Minibinder variants against a Phaffomycetaceae SWIB-domain-containing protein

The starting design is a 75-residue, three-helix minibinder that rests its second and third helices against a SWIB-domain-containing protein from Phaffomycetaceae. All structures and binding effects here are computed, not measured.

Target sequence: MTSLDRYIPMIDAILSASDFEQVSVKRIRKALQELYAVEFVENKAQINELILSRFHLYEERESSGEPAPKKVKKPVAKRKKQVKSESTVPRTTSISSLELNLSPKLTNLLGETRLPRTQVVKRVWDYIKEHNLQNPNDRREILCDDKMSEIFGKKTTMFKLNKALSAHLYKDDE

Starting design: NDEDEPSLAELIDGAIPFEYIKKAKDREMMKDMIFRLGRFIIREEAMPEPSPEKLRVAKSLLMRVLDKLLELADQ

Modelled complex:
């Protein structure tokens, strides 16, 4: 098994130095191939996914404007469960389907008071796409309508969206 | 203070001379420059008080050299 984590520092450096308009997953992958003299043939999907995950994390940090203390290198190769995978992998556990409380503003947007985190993320993105809130000149920018503005402000990015959603989700503290 | 810590800006200038950039056909030199700049950027961003000017210079140089490297790779 090859660890793609060795490329994370360089991916982060390139993302930090790039404008969002100039960076793409393909360009970064080509850069890694030239720098490390490798070809991502069998793990092309895995390296693409890693680059994309770093891009989202970088976008979250830039939108906050605060210095990020440390990147979580949690991109463990959970996907390395081999392509010859079994028919299905049961994802449902009581923990993974744990419902979180939604803030009043988020409840107003989605119409639910409790949802699993993954469902919250999905429904917010469905709302964005259904209402065409993405900037056509920059699909990473979201031009919020009235309801979303109460949570995210008049303009947000994919990065700030994910961070703000986490702030509006909380566990039962009892 | 300022007499102790000019090394970050000086490191950038000393590590990546502009004459290396003029020699755009040397792939190994360009790779080395990109690795050194990348390590500098990651290290500097992790500092308690990062230097915005050193980061701006390092990032600009990284992208210039990377663009050149990728242009040569398209041959």
């Amino acid at each position: 098994m090859t660890s793609l984590d060795r490329y994370i520092p360089m991916i982060d450096a390139i993302l930090s130095a790039s404008d969002f308009e100039q960076v793409s997953v393909k360009r970064i992958r080509k850069a890694l191939q030239e720098l490390y003299a490798v070809e991502f043939v069998e793990n092309k999907a895995q390296i693409n996914e890693l680059i994309l995950s770093r891009f989202h994390l970088y976008e979250e940090r830039e939108s906050s404007g605060e210095p990020a203390p440390k990147k979580v290198k949690k991109p463990v190769a959970k996907r390395k469960k081999q392509v010859k995978s079994e028919s299905t992998v049961p994802r449902t556990t009581s923990i993974s389907s744990l419902e979180l409380n939604l803030s009043p503003k988020l409840t107003n947007l989605l119409g639910e008071t409790r949802l699993p985190r993954t469902q919250v993320v999905k429904r917010v993105w469905d709302y964005i796409k259904e209402h065409n809130l993405q900037n056509p000149n920059d699909r990473r920018e979201i031009l919020c309508d009235d309801k979303m503005s109460e949570i995210f402000g008049k303009k947000t990015t994919m990065f700030k969206l994910n961070k703000a959603l986490s702030a509006h989700l909380y566990k039962d503290d009892e | 203070n300022d007499e102790d810590e000019p090394s970050l800006a000086e490191l950038i200038d000393g590590a990546i001379p502009f004459e290396y950039i003029k020699k755009a056909k040397d792939r190994e030199m360009m790779k080395d420059m990109i690795f050194r700049l990348g390590r500098f950027i990651i290290r500097e961003e992790a500092m308690p008080e990062p230097s915005p000017e050193k980061l701006r210079v390092a990032k600009s140089l990284l992208m210039r050299v990377l663009d050149k490297l990728l242009e040569l790779a398209d041959q």

Binder Ile34, Phe35 and Leu66 cover a nonpolar patch formed by target Met10, Ile14, Ala31, Leu35 and Tyr36. Around it, binder Arg27, Asp67 and Asp74 form salt bridges with target Glu34, Arg27 and Lys30, respectively. Every mutation is made in the binder, on the best version so far, called the working design.

E45S+K59L replaces two residues that hydrogen-bond to target Ser16, with Lys59 also lying against target Ala17. The predicted call is sharply reduced binding. The variant finds no reliable placement, possibly because both hydrogen bonds go at once, and is dropped.

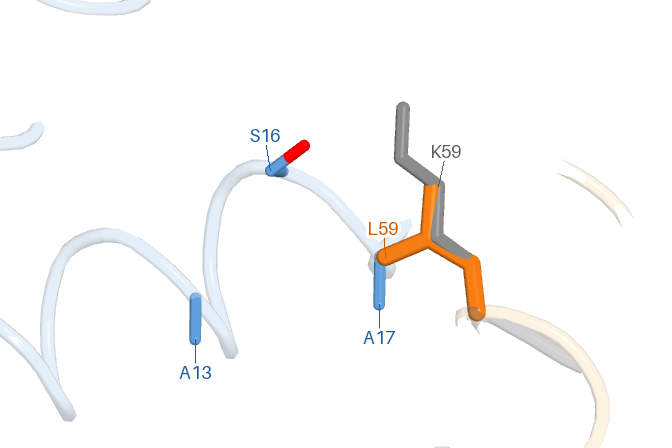
K59L laid onto the earlier pose, with the old side chain gray, the new one orange, and target Ala13, Ser16 and Ala17 blue. Dashes in these pictures mark polar contacts in a single prediction; the text goes by what most predictions agree on, which may be fewer bonds.

L62F+K68A changes a leucine that grazes target Ala13, Ile14 and Ala17, and a lysine with no lasting contact. Per the model, binding moves upward, and this becomes the working design. Phe62 packs against all three and target Met10, while a shift in pose brings binder Glu5 and Glu10 to target Lys163. The ring probably fills the nonpolar patch better, though K68A may contribute.

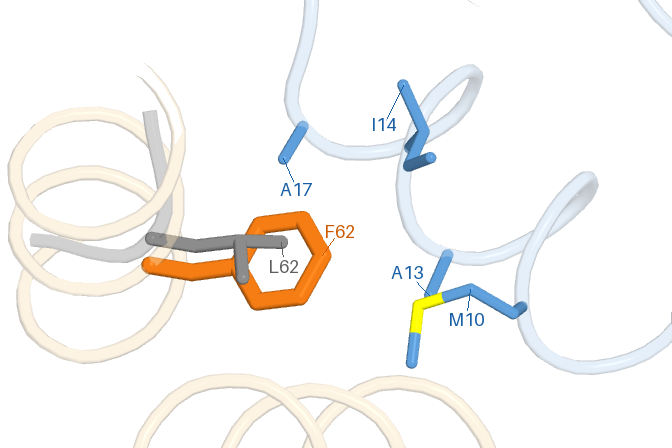
L62F in the new pose, with target Met10, Ala13, Ile14 and Ala17.

A73R lengthens a residue resting on target Glu34. Predicted affinity is maintained, so Ala73 stays. Arg73 forms a salt bridge with Glu34 but also approaches target Lys30, and attraction and repulsion may cancel.

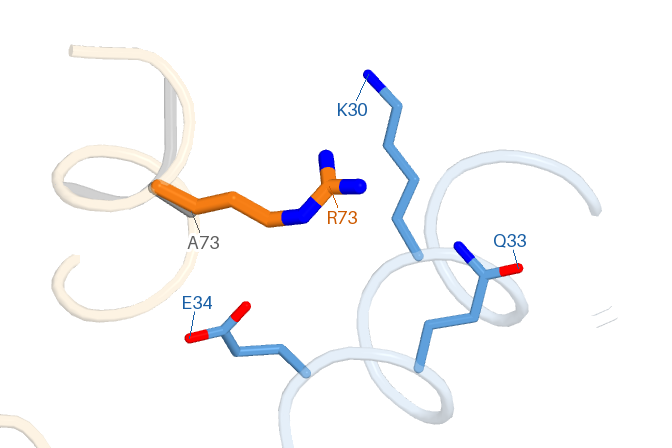
A73R with target Lys30, Gln33 and Glu34.

F62L+L70N changes the ring on the nonpolar patch and a leucine lying against target Arg27, Lys30 and Ala31. The pair is predicted to reduce binding and is not kept. Both new side chains only skim their neighbors, suggesting a packing cost at either site or both.

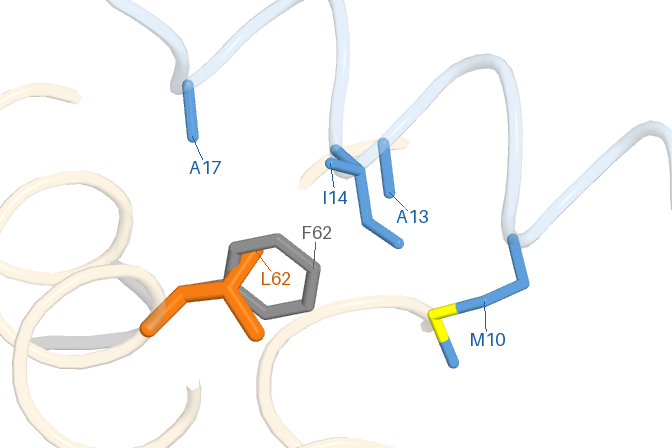
F62L with target Met10, Ala13, Ile14 and Ala17.

R36K+F62W alters the same ring and an arginine that leans on target Phe159. Modelled binding moves downward, leaving the working design unchanged. Both replacements keep their partners, but binder Ile34 loses target Met10 and binder Ile42 loses target Asp12. The bulkier tryptophan may disturb nearby packing, although its effect is not isolated.

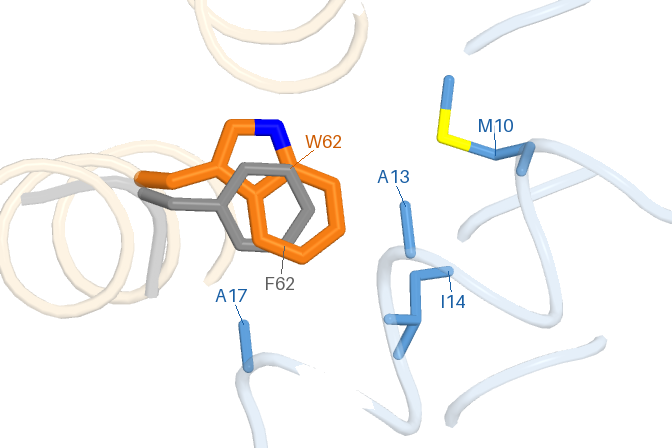
F62W with target Met10, Ala13, Ile14 and Ala17.

A9F+I21V changes first-helix residues touching target Arg117 and Met158, respectively. Computed affinity holds about level, and neither mutation is kept. Both contacts fade and polar links to target Lys163 are lost, perhaps offset by a new salt bridge from binder Glu28 to target Arg140.

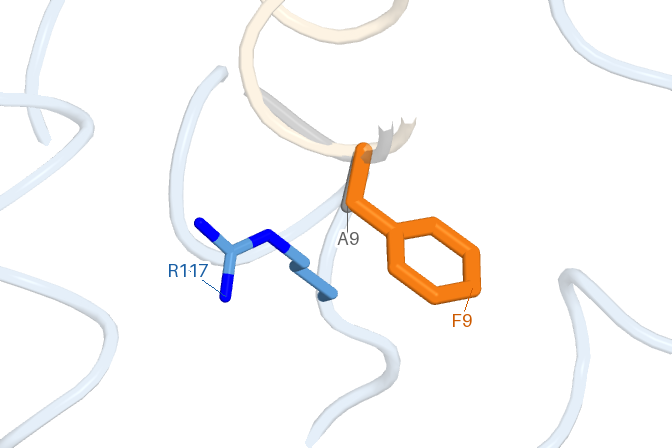
A9F with target Arg117.

I41Y+F62V replaces an isoleucine that brushes target Ser16 and the ring on the nonpolar patch. The prediction is much weaker binding, and the variant is dropped. In a shifted pose, Tyr41 meets target Ser16 and Ala17, while Val62 no longer reaches target Met10 or Ala13. Valine is plausibly too short to span the patch, though the tyrosine may also matter.

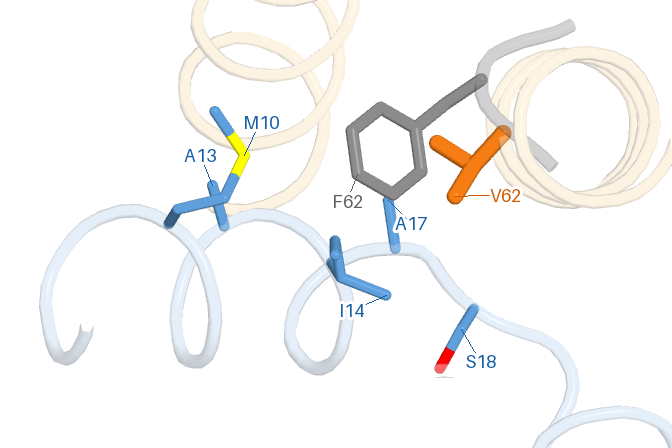
F62V with target Met10, Ala13, Ile14, Ala17 and Ser18.

K59I+R64N changes the lysine bonded to target Ser16 and an arginine with no regular partner. Per the model, binding moves neither up nor down, so the working design stands. The pose shifts and Ile59 settles against target Ala13, Ile14 and Ala17. Nonpolar packing may make up for the missing hydrogen bond.

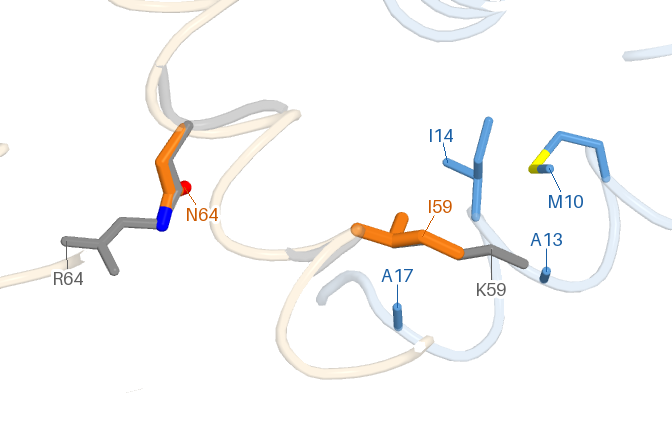
K59I+R64N in the new pose, with target Met10, Ala13, Ile14 and Ala17.

In Y20R+R36N, the outgoing tyrosine hydrogen-bonds to target Lys122 and Asp126 and touches target Trp125 and Lys129, while the arginine sits on target Phe159. Predicted affinity increases, and both mutations carry forward. Arg20 forms a salt bridge with target Asp126, Asn36 retains the Phe159 contact, and binder Asp26 gains a hydrogen bond to target Gln134. The new charge pair may outweigh repulsion from nearby Lys122, but neither mutation is tested alone.

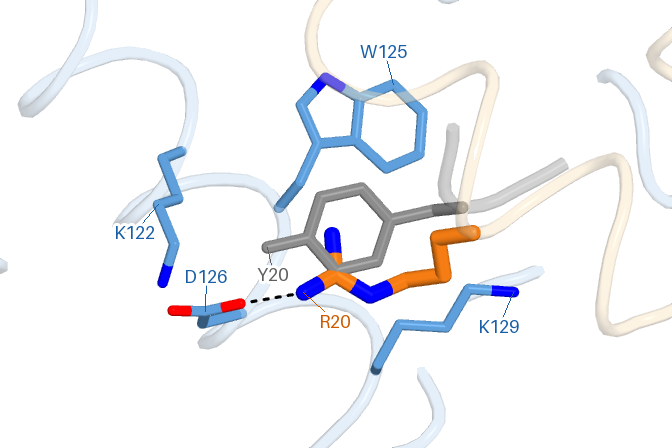
Y20R with target Lys122, Trp125, Asp126 and Lys129.

P6F replaces a loop proline that just reaches target Lys163. The predicted call is enhanced binding, and Phe6 joins the working design. It packs against target Phe159 and Lys163, and binder Met33 now reaches Phe159 too. An aromatic ring likely suits the surface offered by another ring and a lysine's hydrocarbon stem.

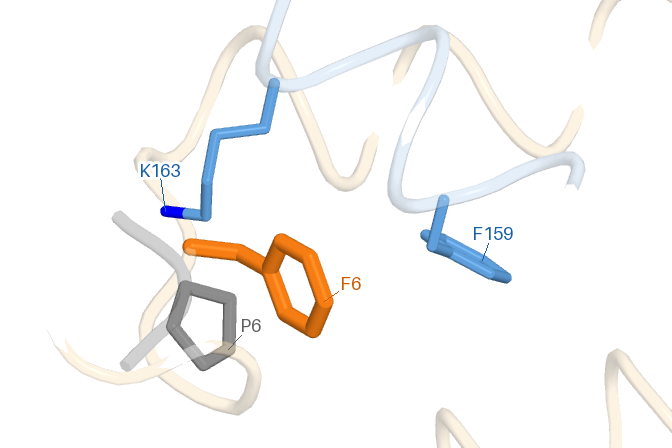
P6F with target Phe159 and Lys163.

D32E+N36A alters residues resting on target Arg140 and Phe159, respectively. Modelled binding moves steeply downward, and the pair is discarded. Neither replacement holds a contact, and binder Glu5, Phe6 and Ala9 lose contacts as well. Lengthening one side chain while trimming the other may unseat this side of the interface.

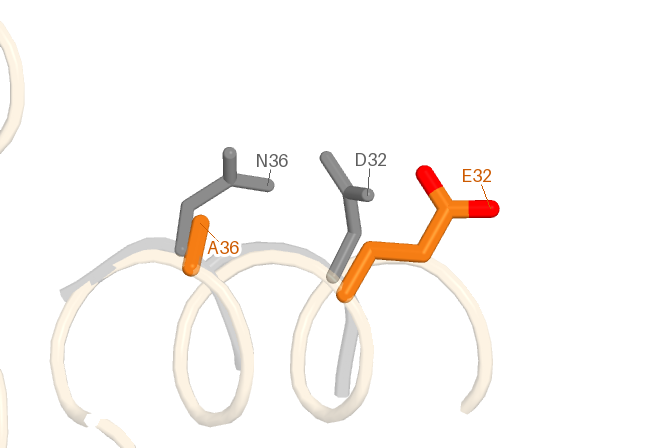
D32E+N36A in the new pose, with no target residue near enough to draw.

I16G removes a side chain nestled against target Thr118, Val121 and Lys122. Expected affinity decreases greatly, so Ile16 stays. Gly16 has no lasting contact, and binder Glu10 lets go of target Asn162. Lost nonpolar packing is the likely cause, and glycine may also loosen the helix.

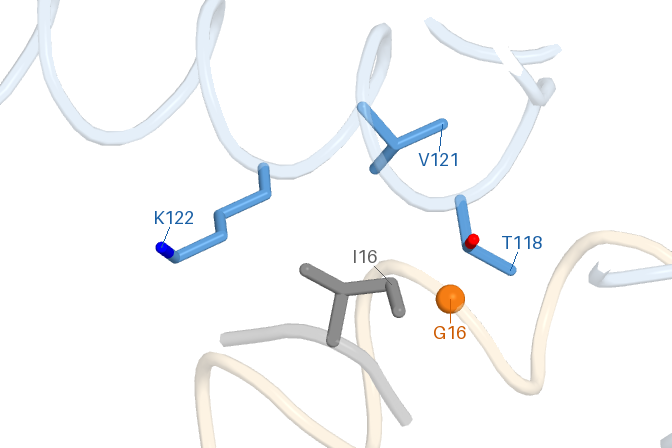
I16G with target Thr118, Val121 and Lys122.

M33Y replaces a methionine lying across target Met158 and Phe159. It is predicted to reduce binding severely and is not kept. Tyr33 touches the same pair, so its own contacts do not explain the drop. A rigid, polar-tipped ring may fit less well than flexible methionine, and binder Glu10 and Met29 do lose contacts elsewhere.

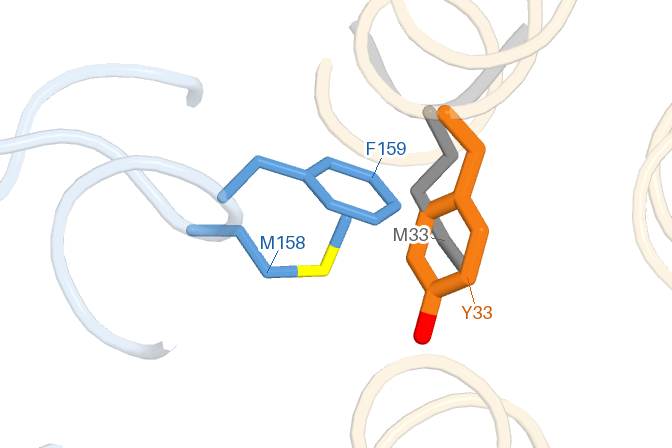
M33Y with target Met158 and Phe159.

In E5Q+K31P, the glutamate has a backbone hydrogen bond to target Lys163, while the lysine bonds to the backbone of target Glu34 and touches target Leu35. Per the model, binding falls far below that of the working design, which stands. The pose shifts, Gln5 and binder Phe6 lose their contacts, and Pro31 only grazes target Leu35 and Thr118. Proline probably distorts the second helix, though E5Q may share the cost.

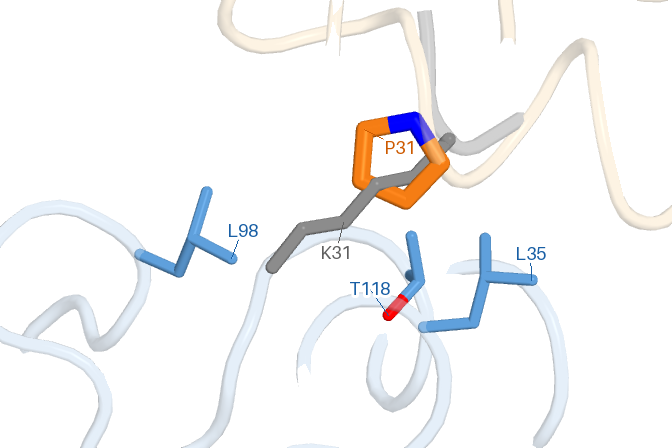
K31P in the new pose, with target Leu35, Leu98 and Thr118.

E28Q+F35L changes a glutamate near the like-charged target Asp138 and a ring covering target Met10, Leu35 and Tyr36. Computed affinity decreases sharply, and the variant is dropped. Gln28 hydrogen-bonds to the backbone of target Arg139, but the new leucine reaches only Tyr36. Lost packing seems to outweigh any relief from repulsion.

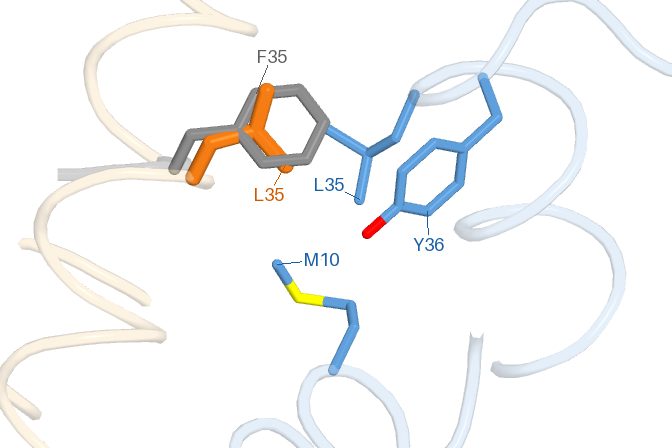
F35L with target Met10, Leu35 and Tyr36.

D26S+I41E replaces a loop aspartate that hydrogen-bonds to target Gln134 and pairs with target Arg139, plus the isoleucine brushing target Ser16. The predicted call is greatly reduced binding, so neither is kept. The pose shifts and neither new residue engages the target. The lost salt bridge, a new charge at a formerly nonpolar position, or both could be responsible.

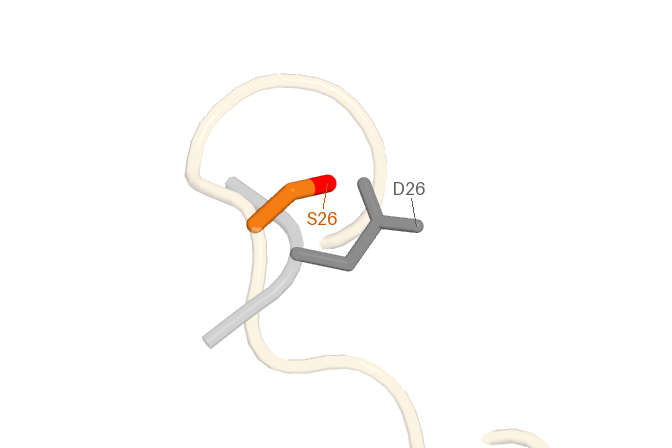
D26S in the new pose, with no target residue near enough to draw.

The best design overall carries P6F+Y20R+R36N+L62F+K68A. It is predicted to bind far better than the start, with a confidently modelled interface.

Final sequence: NDEDEFSLAELIDGAIPFERIKKAKDREMMKDMIFNLGRFIIREEAMPEPSPEKLRVAKSLFMRVLDALLELADQ

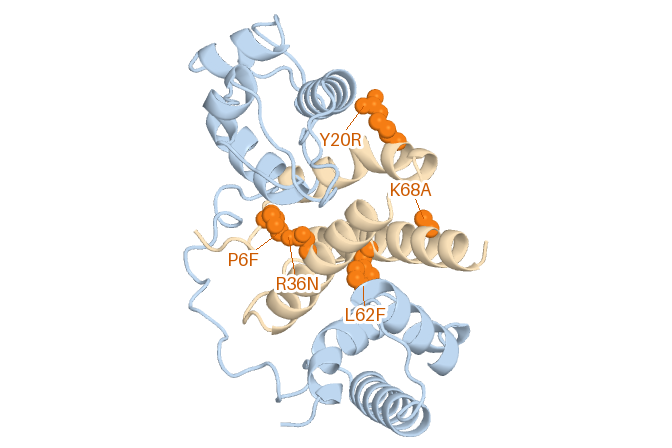
The whole final complex, with the target pale blue, the binder pale orange, and side chains that differ from the start as orange spheres.

The predictions favor a binder that covers two regions of this target. Around target Met10, Ile14 and Leu35, they favor phenylalanine at binder positions 35 and 62, supported by Ile34 and Leu66. Around target Val121, Met158 and Phe159, they favor the binder's branched Ile16, flexible Met33 and aromatic Phe6, each backed by a single-mutation comparison, along with a side chain at 36 that reaches Phe159. The favored design adds complementary polar groups: binder Arg20 with target Asp126, binder Asp26 with target Arg139, and binder Glu45 and Lys59 with target Ser16, although the lysine appears replaceable.

The predictions disfavor glycine at binder position 16 and tyrosine at 33. With less certainty, because the mutations come in pairs, they also disfavor leucine, valine or tryptophan at 62, proline at 31, leucine at 35, asparagine at 70, and giving up the contacts at 26, at 32 and 36, or at 45 and 59 together.